Interviewer: A helical glutamate, paired with lysines from a nanobody, marks this site on a cysteine rich repeat domain protein from Pleurocapsales.

The target is: MKNYLLKFIRLTTLVSVPASLFTITLNFPATAASFGACASSLIDSGITGDQAATACAAALEPKELSACVEKIKNNTAIAGEEALQACYRVRRPAELASCVTSINEQVGGEGKLMALNNCRSSLLPKRYADCVTGLTGSIPNLSGVKAMESCISAETFPPVLFPGQSN

The starting nanobody is: QVQLVESGGGLVQPGGSLRLSCVASGFTPDYRYSNWFRQAPGKEREFVAGVYLSTGSTYYADSVKGRFTVSRDDAKNTVYLQMNSLKPEDTGVYYCKRVIRRSREKLWGQGTQVTVSS

This is the structural model for those sequences.
């Protein structure tokens, strides 16, 4: 009886070590195929081979970078190079791309660089996009540019609450 | 019941011109914008040009800026794409997309083929 318990404890200890190694394998940042997929996608988005190689090589997650660029370039009037510059060092590329394309779906190409810059600089890109799409969806003649100005200004100190400061 | 119909595609030599039309048939709601997209064989669909219908503001992909012009005839519920100085890389199926102003409903046309070959 006691000897089986000791063997069982030793066997249980060995099983726990393999489970820890399994977790480590899920954190690999890139493979050779992912660098190739990144470069091909950037080239299809109008990026030169040299720029694609540089950008993909520097990315921790090459497919996240290229997916961000591709989504913005294919769904908006934003050039691939401008999309690359915005996606390259942004903390959450998928959130940036979703913010930009969600606004574009509602307002079309009006103010395309304002949407890109505001989504990149917003503290809460999803909230910002929801503000723009919500206002333009509910106010019949509100321009996309005006909605974007109002929504990004709301992320500053409002004059009504902070007299003597600018938004 | 509402359908977008593109027309005006065809075969043209490099340097030539075409004018595409996007007309809405049936009930005509207010639209927020009308955009043109194109898709070449084996490529992803890409944005080309559009117009924000409440203000008349037009916007263009860099690859077509200066060569393509969007215009409209509100009485006919028609949006045009004037394509000048056409290049072989402009070849593809051109689609019209509109979004209804008060909802987020998206409408797509069936597409019209544009072929630019020497």
């Amino acid at each position: 009886m006691k000897n089986y318990l000791l063997k069982f404890i030793r066997l249980t200890t060995l099983v726990s070590v393999p489970a820890s190694l399994f977790t480590i394998t899920l954190n690999f940042p890139a493979t050779a195929a992912s660098f190739g997929a990144c470069a091909s996608s950037l080239i299809d988005s109008g990026i030169t081979g040299d720029q694609a190689a540089t950008a993909c090589a520097a990315a921790l997650e090459p497919k996240e970078l290229s997916a961000c660029v591709e989504k913005i370039k294919n769904n908006t009037a934003i050039a691939g190079e401008e999309a690359l510059q915005a996606c390259y060092r942004v903390r959450r590329p998928a959130e940036l791309a979703s913010c930009v394309t969600s606004i574009n779906e509602q307002v079309g190409g009006e103010g395309k660089l304002m949407a890109l810059n505001n989504c990149r600089s917003s503290l809460l890109p999803k909230r910002y996009a929801d503000c723009v799409t919500g206002l333009t969806g509910s106010i019949p003649n509100l321009s996309g540019v005006k909605a974007m100005e109002s929504c990004i200004s709301a992320e500053t100190f409002p004059p009504v609450l902070f007299p003597g400061q600018s938004n | 019941q509402v359908q977008l119909v593109e027309s005006g595609g065809g075969l043209v030599q490099p340097g030539g011109s075409l004018r595409l039309s996007c007309v809405a048939s049936g009930f005509t709601p207010d639209y927020r914008y009308s955009n043109w997209f194109r898709q070449a064989p084996g490529k992803e669909r890409e944005f080309v040009a559009g117009v924000y219908l409440s203000t008349g503001s037009t916007y263009y992909a860099d690859s077509v800026k200066g060569r393509f012009t969007v215009s409209r005839d509100d009485a006919k519920n028609t949006v045009y794409l004037q394509m000048n100085s056409l290049k072989p890389e402009d070849t593809g199926v051109y689609y019209c997309k509109r979004v209804i102003r008060r909802s987020r409903e998206k409408l797509w046309g069936q597409g019209t083929q544009v072929t630019v070959s020497s």

Designer: Numbering runs sequentially along each chain, not by an antibody scheme. All structures and binding outcomes here are computed, with no experiment behind them. Each variant builds on the incumbent, the best design so far, and is compared with it.

Interviewer: Is binding preserved, improved or reduced following Y33N and Y52R?

Designer: Greatly improved in the prediction, and both substitutions carry forward. In CDR1, Asn33 loses tyrosine's packing but keeps its hydrogen bond to the backbone of target Glu105, that helical glutamate. In CDR2, Arg52 gains a salt bridge to target Glu110. Neither can be credited alone.

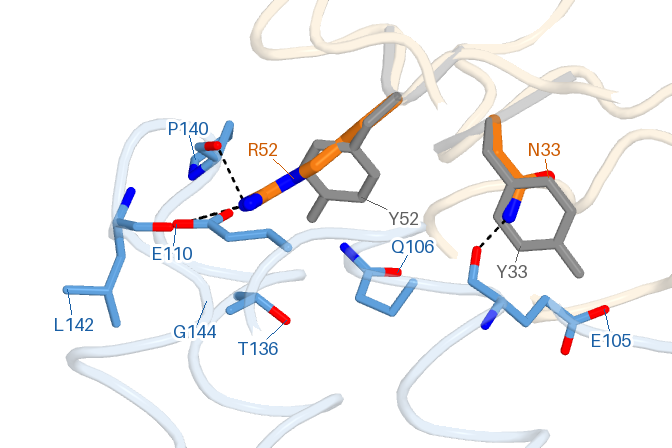
Y33N and Y52R, old side chains gray and new ones orange, with target Glu105, Glu110 and Pro140 in blue. In every panel, a dashed line is a polar contact in that particular model; only those that persist from model to model count as bonds in the text.

Interviewer: Do R32P and R102N leave binding intact?

Designer: No, they impair predicted binding. Proline cannot supply Arg32's hydrogen bonds to target Gln106 and the Thr133 backbone. Binder position 102 has little contact either way, so I suspect the proline.

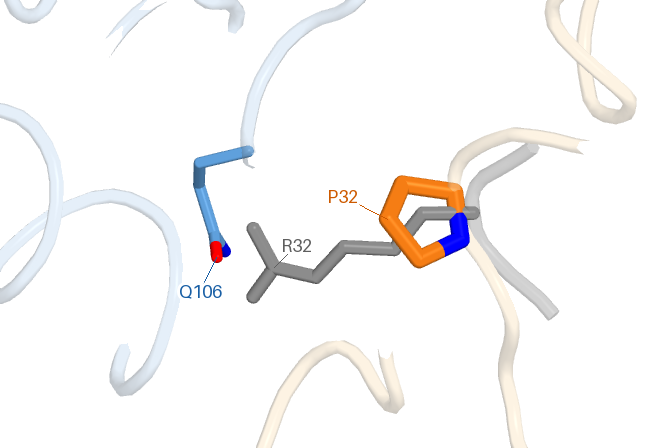
R32P beside target Gln106.

Interviewer: After R101Y, does the binder attach better?

Designer: No, it is predicted to attach less well. This CDR3 residue still rests on target Pro140, but its hydrogen bond moves from the target's Gly137 backbone to that of Ile139. Flexible arginine may fit this helix end better.

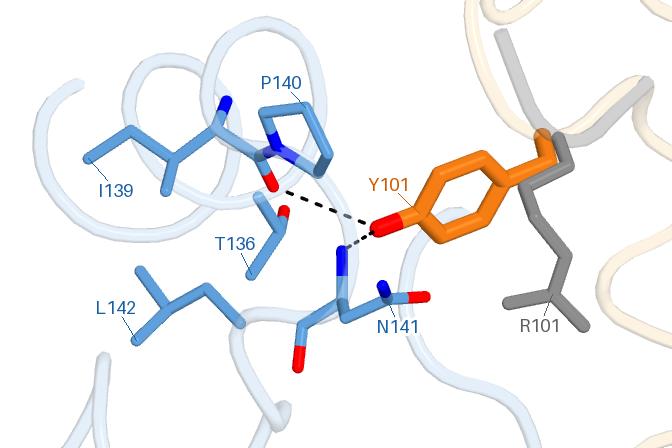
R101Y with target Ile139 and Pro140.

Interviewer: Is binding preserved, improved or reduced following V99T?

Designer: Preserved, as modelled, so the incumbent stays. The binder's Val99 lies against target Glu105, while the more polar threonine finds no lasting contact. That packing seems to matter little.

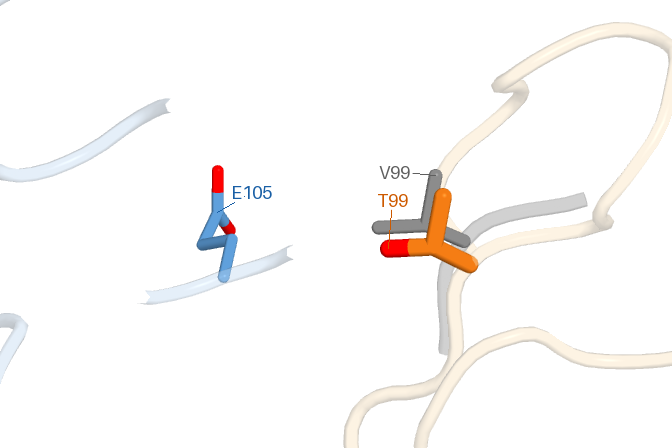
V99T beside target Glu105.

Interviewer: Does R52F leave binding intact?

Designer: No, expected binding weakens. Phenylalanine still meets target Val107, but loses the Glu110 salt bridge and the hydrogen bonds to the target backbone at Pro140 and Leu142. The binder also shifts, perhaps to accommodate the rigid ring.

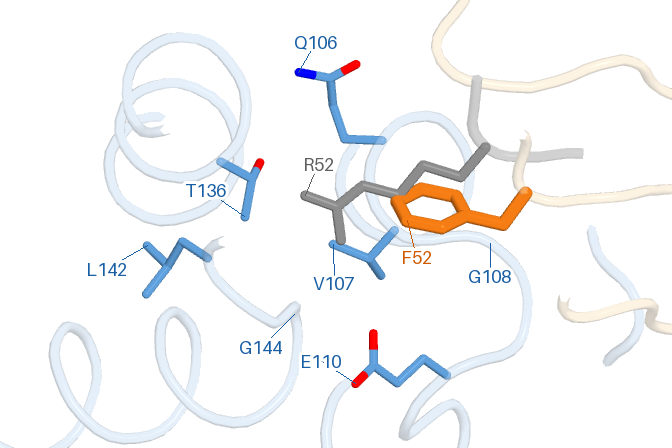
R52F with target Val107, Glu110 and Leu142.

Interviewer: With N33E and S54D, does the binder attach better?

Designer: No, far less well by prediction. Binder Asn33 and Ser54 hydrogen-bond to the target backbone at Glu105 and Pro140, respectively, whereas the variant cannot be placed reliably. Carboxylates cannot donate hydrogen bonds to backbone carbonyls, which may be the trouble.

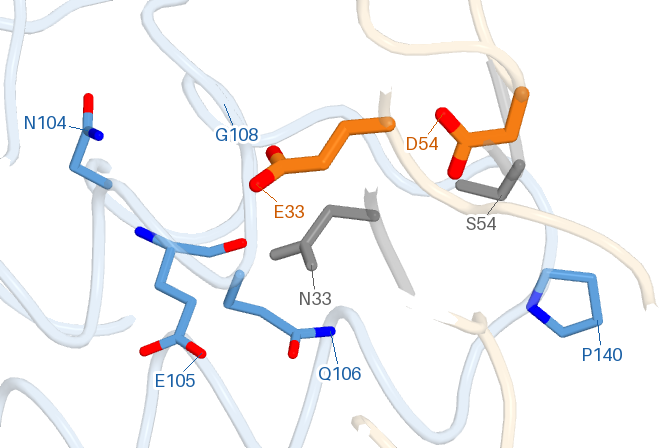
N33E and S54D with target Glu105 and Pro140.

Interviewer: Do K97Y and R104Y preserve, improve or reduce binding?

Designer: They sharply reduce predicted binding. In CDR3, Tyr97 trades a salt bridge with target Glu105 for a hydrogen bond and packing, while Tyr104 touches target Thr133 without arginine's hydrogen bond. Losing positive charge plausibly hurts, though the substitutions' effects cannot be separated.

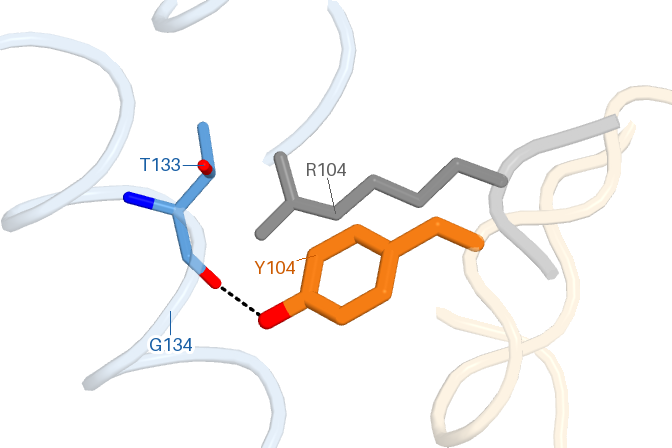
R104Y beside target Thr133 and Gly134.

Interviewer: Does N33H leave binding intact?

Designer: Yes, and it improves predicted binding, giving a new incumbent. Where asparagine bonds to the backbone of target Glu105, histidine, in a shifted pose, bonds along the target backbone from Gln106 to Gly108 and lies against Val107 and Gly108. A compact polar ring seems to suit this stretch.

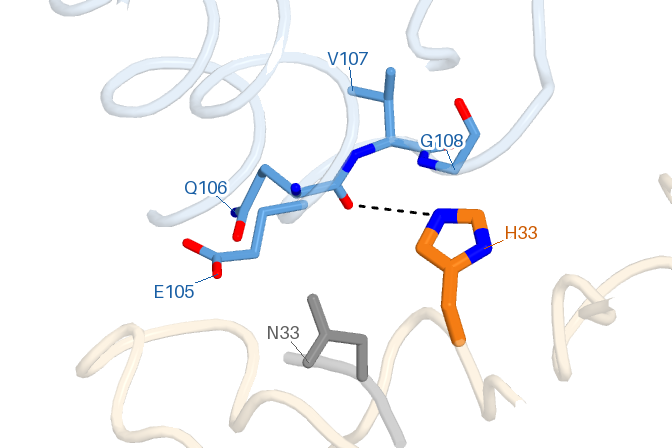
N33H with target Glu105 through Gly108.

Interviewer: After R101T, is attachment better?

Designer: No, it is modelled as far worse, with no dependable placement of the binder. Its Arg101 spans target Gln106, Gly137 and Pro140, and threonine is probably too short to do so.

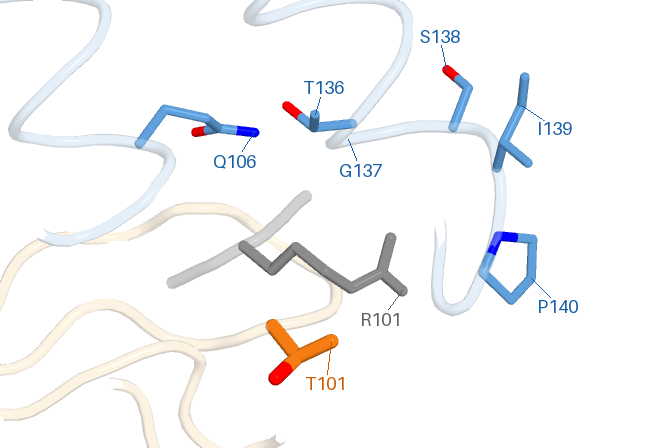
R101T with target Gln106, Gly137 and Pro140.

Interviewer: What happens to binding following R32L and R52S?

Designer: It is predicted to fall. Leucine keeps contact with target Gln106 but loses arginine's hydrogen bonds to the target backbone there and at Leu142. Serine gives up the salt bridge to target Glu110 and holds nothing in its place.

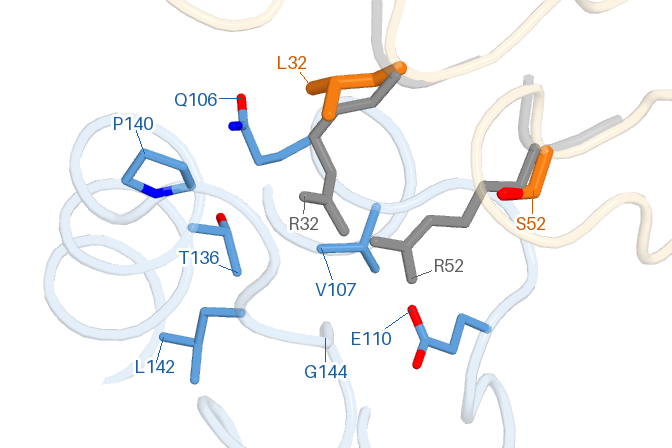
R32L and R52S with target Gln106, Glu110 and Leu142.

Interviewer: Does R52V leave binding intact?

Designer: Yes, and computed binding improves, so Val52 joins His33 in the incumbent. The salt bridge disappears, and valine only grazes target Val107 and Glu110. These contacts don't explain the gain, but the bridge appears dispensable.

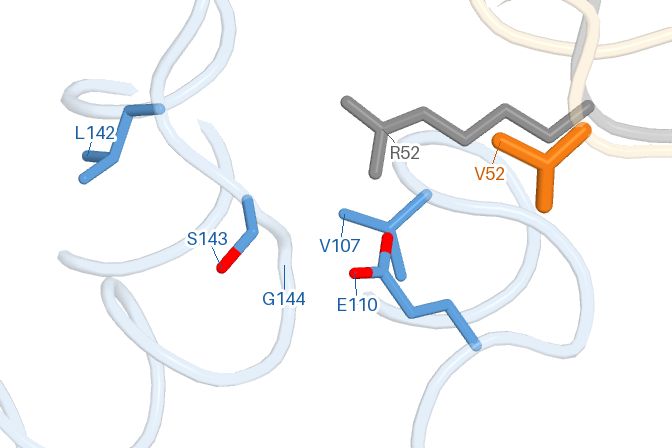
R52V with target Val107 and Glu110.

Interviewer: With R32L alone, does the binder attach better?

Designer: No, less well in the model. Again the hydrogen bonds to the target's Gln106 and Leu142 backbone go, and binder Arg101 loses its hold on target Gly137 and Pro140. Arg32 may both anchor CDR1 and help position CDR3.

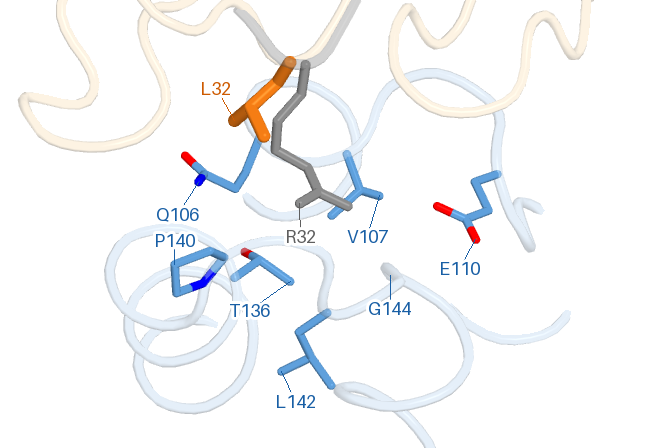
R32L with target Gln106, Thr136 and Leu142.

Interviewer: Is binding preserved, improved or reduced following R32P and V52Y?

Designer: Greatly reduced, by prediction. Proline merely brushes target Gln106, without arginine's hydrogen bonds. Tyrosine makes fuller contact with target Val107 than valine does, yet that does not rescue the pair.

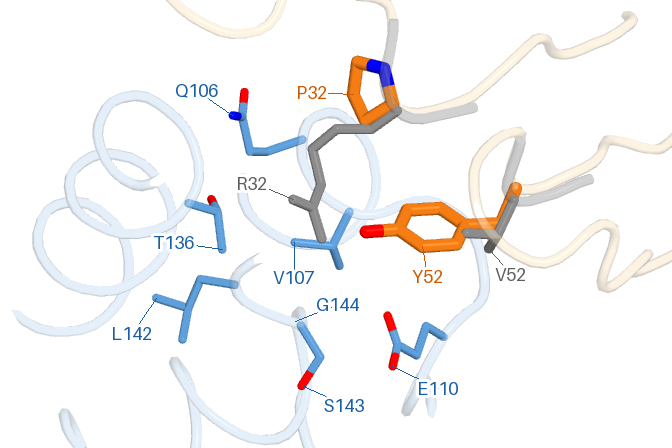
R32P and V52Y with target Gln106, Val107 and Leu142.

Interviewer: Does H33E leave binding intact?

Designer: No, it severely impairs modelled binding. In the incumbent, His33 bonds to the backbone of target Glu105 and rests on Val107 and Gly108. Glutamate instead bonds to the backbone of target Gly109, and the binder shifts. Repulsion from the target's nearby glutamates is a plausible cause.

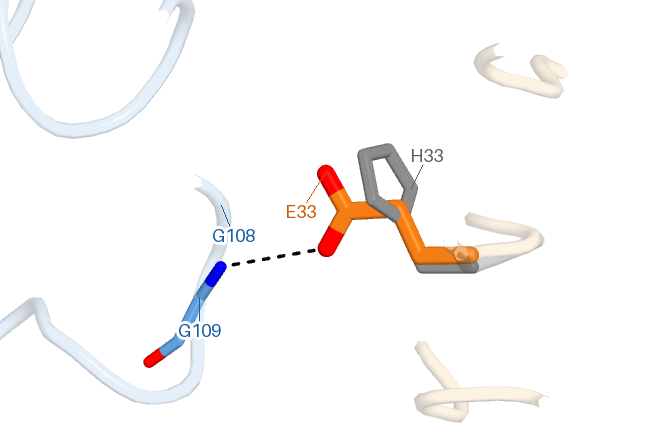
H33E beside target Gly108 and Gly109.

Interviewer: After R32L and K106R, does the binder attach better?

Designer: No, it is expected to attach far less well. Leucine again forfeits the bonds to the target backbone, while binder Arg106 keeps lysine's packing and salt bridge with target Glu105. The drop exceeds that for R32L alone, though Arg106's own contacts don't show why.

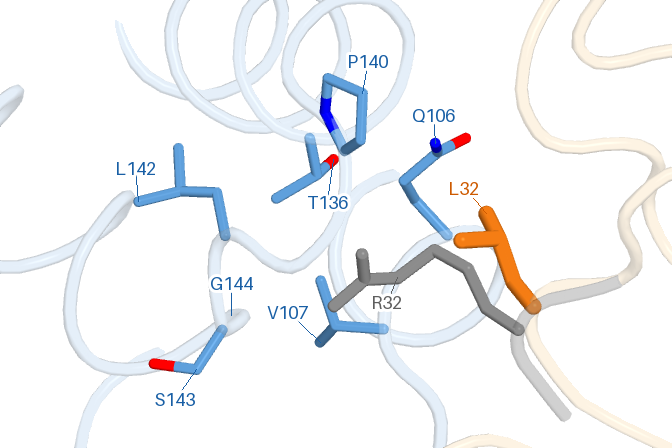
R32L with target Gln106, Val107 and Leu142.

Interviewer: Does R104N preserve, improve or reduce binding?

Designer: It greatly reduces predicted binding. Arginine lies against target Thr133, whereas the shorter asparagine engages target Gln106. Binder Arg32 and Arg101 each lose a contact with that glutamine, so the new hydrogen bond may come at their expense.

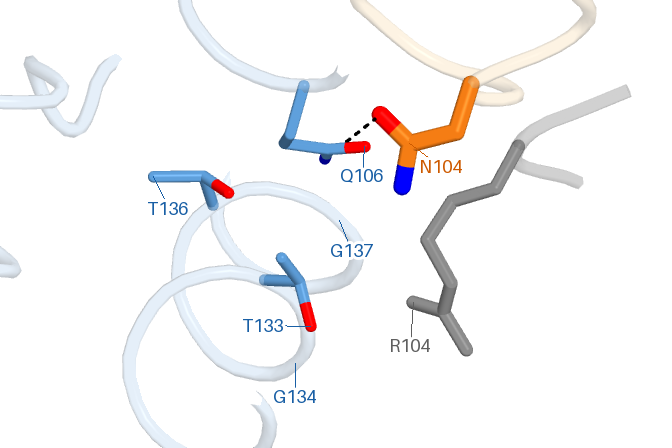
R104N with target Gln106 and Thr133.

Interviewer: Do V99H and K106H leave binding intact?

Designer: No, they impair computed binding. Binder His106 offers target Glu105 a hydrogen bond in place of a salt bridge. His99 bonds to target Gln106, which valine only skims, while binder Arg32 and Arg101 lose their bonds to it. Lost charge, crowding or both could be responsible.

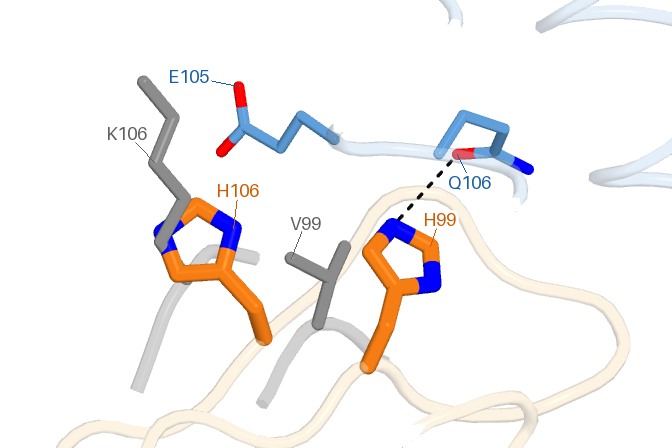
V99H and K106H with target Glu105 and Gln106.

Interviewer: Which design ranks highest overall?

Designer: The one differing from the start by Y33H and Y52V. Its predicted binding is far better, and its modelled interface is confident.

Its sequence is: QVQLVESGGGLVQPGGSLRLSCVASGFTPDYRHSNWFRQAPGKEREFVAGVVLSTGSTYYADSVKGRFTVSRDDAKNTVYLQMNSLKPEDTGVYYCKRVIRRSREKLWGQGTQVTVSS

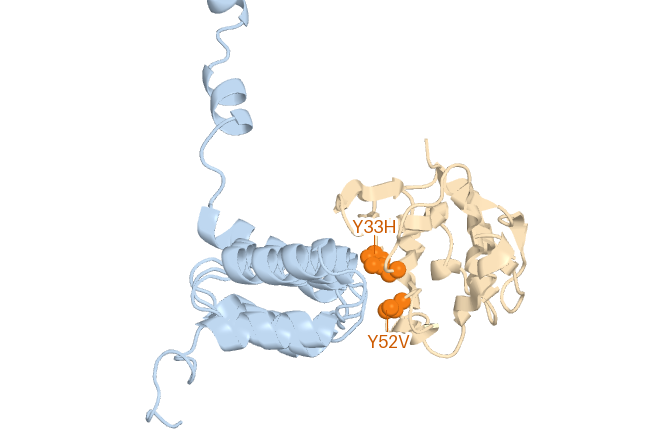
The final complex, target pale blue and binder pale orange, with binder His33 and Val52 as orange spheres.

Interviewer: What does this target want from a binder?

Designer: The predictions favor long hydrogen-bond donors that reach its exposed backbone: binder Arg32 for target Gln106 and Leu142, and binder Arg101 for target Gly137, with packing against Pro140. They also favor keeping binder Arg104 against target Thr133, and the positive Lys97 and Lys106 around target Glu105, although those lysines change only in paired substitutions.

Binder position 33 does best with histidine, which both packs and hydrogen-bonds, and position 52 with a compact valine. Elsewhere, binder Glu46, Phe47 and Tyr59 add contacts whose importance is untested.

The things to avoid in the binder are an acid at 33, leucine or proline at 32, replacing the arginine at 101 or 104, and probably aromatic bulk at 52 or new side chains that compete for target Gln106.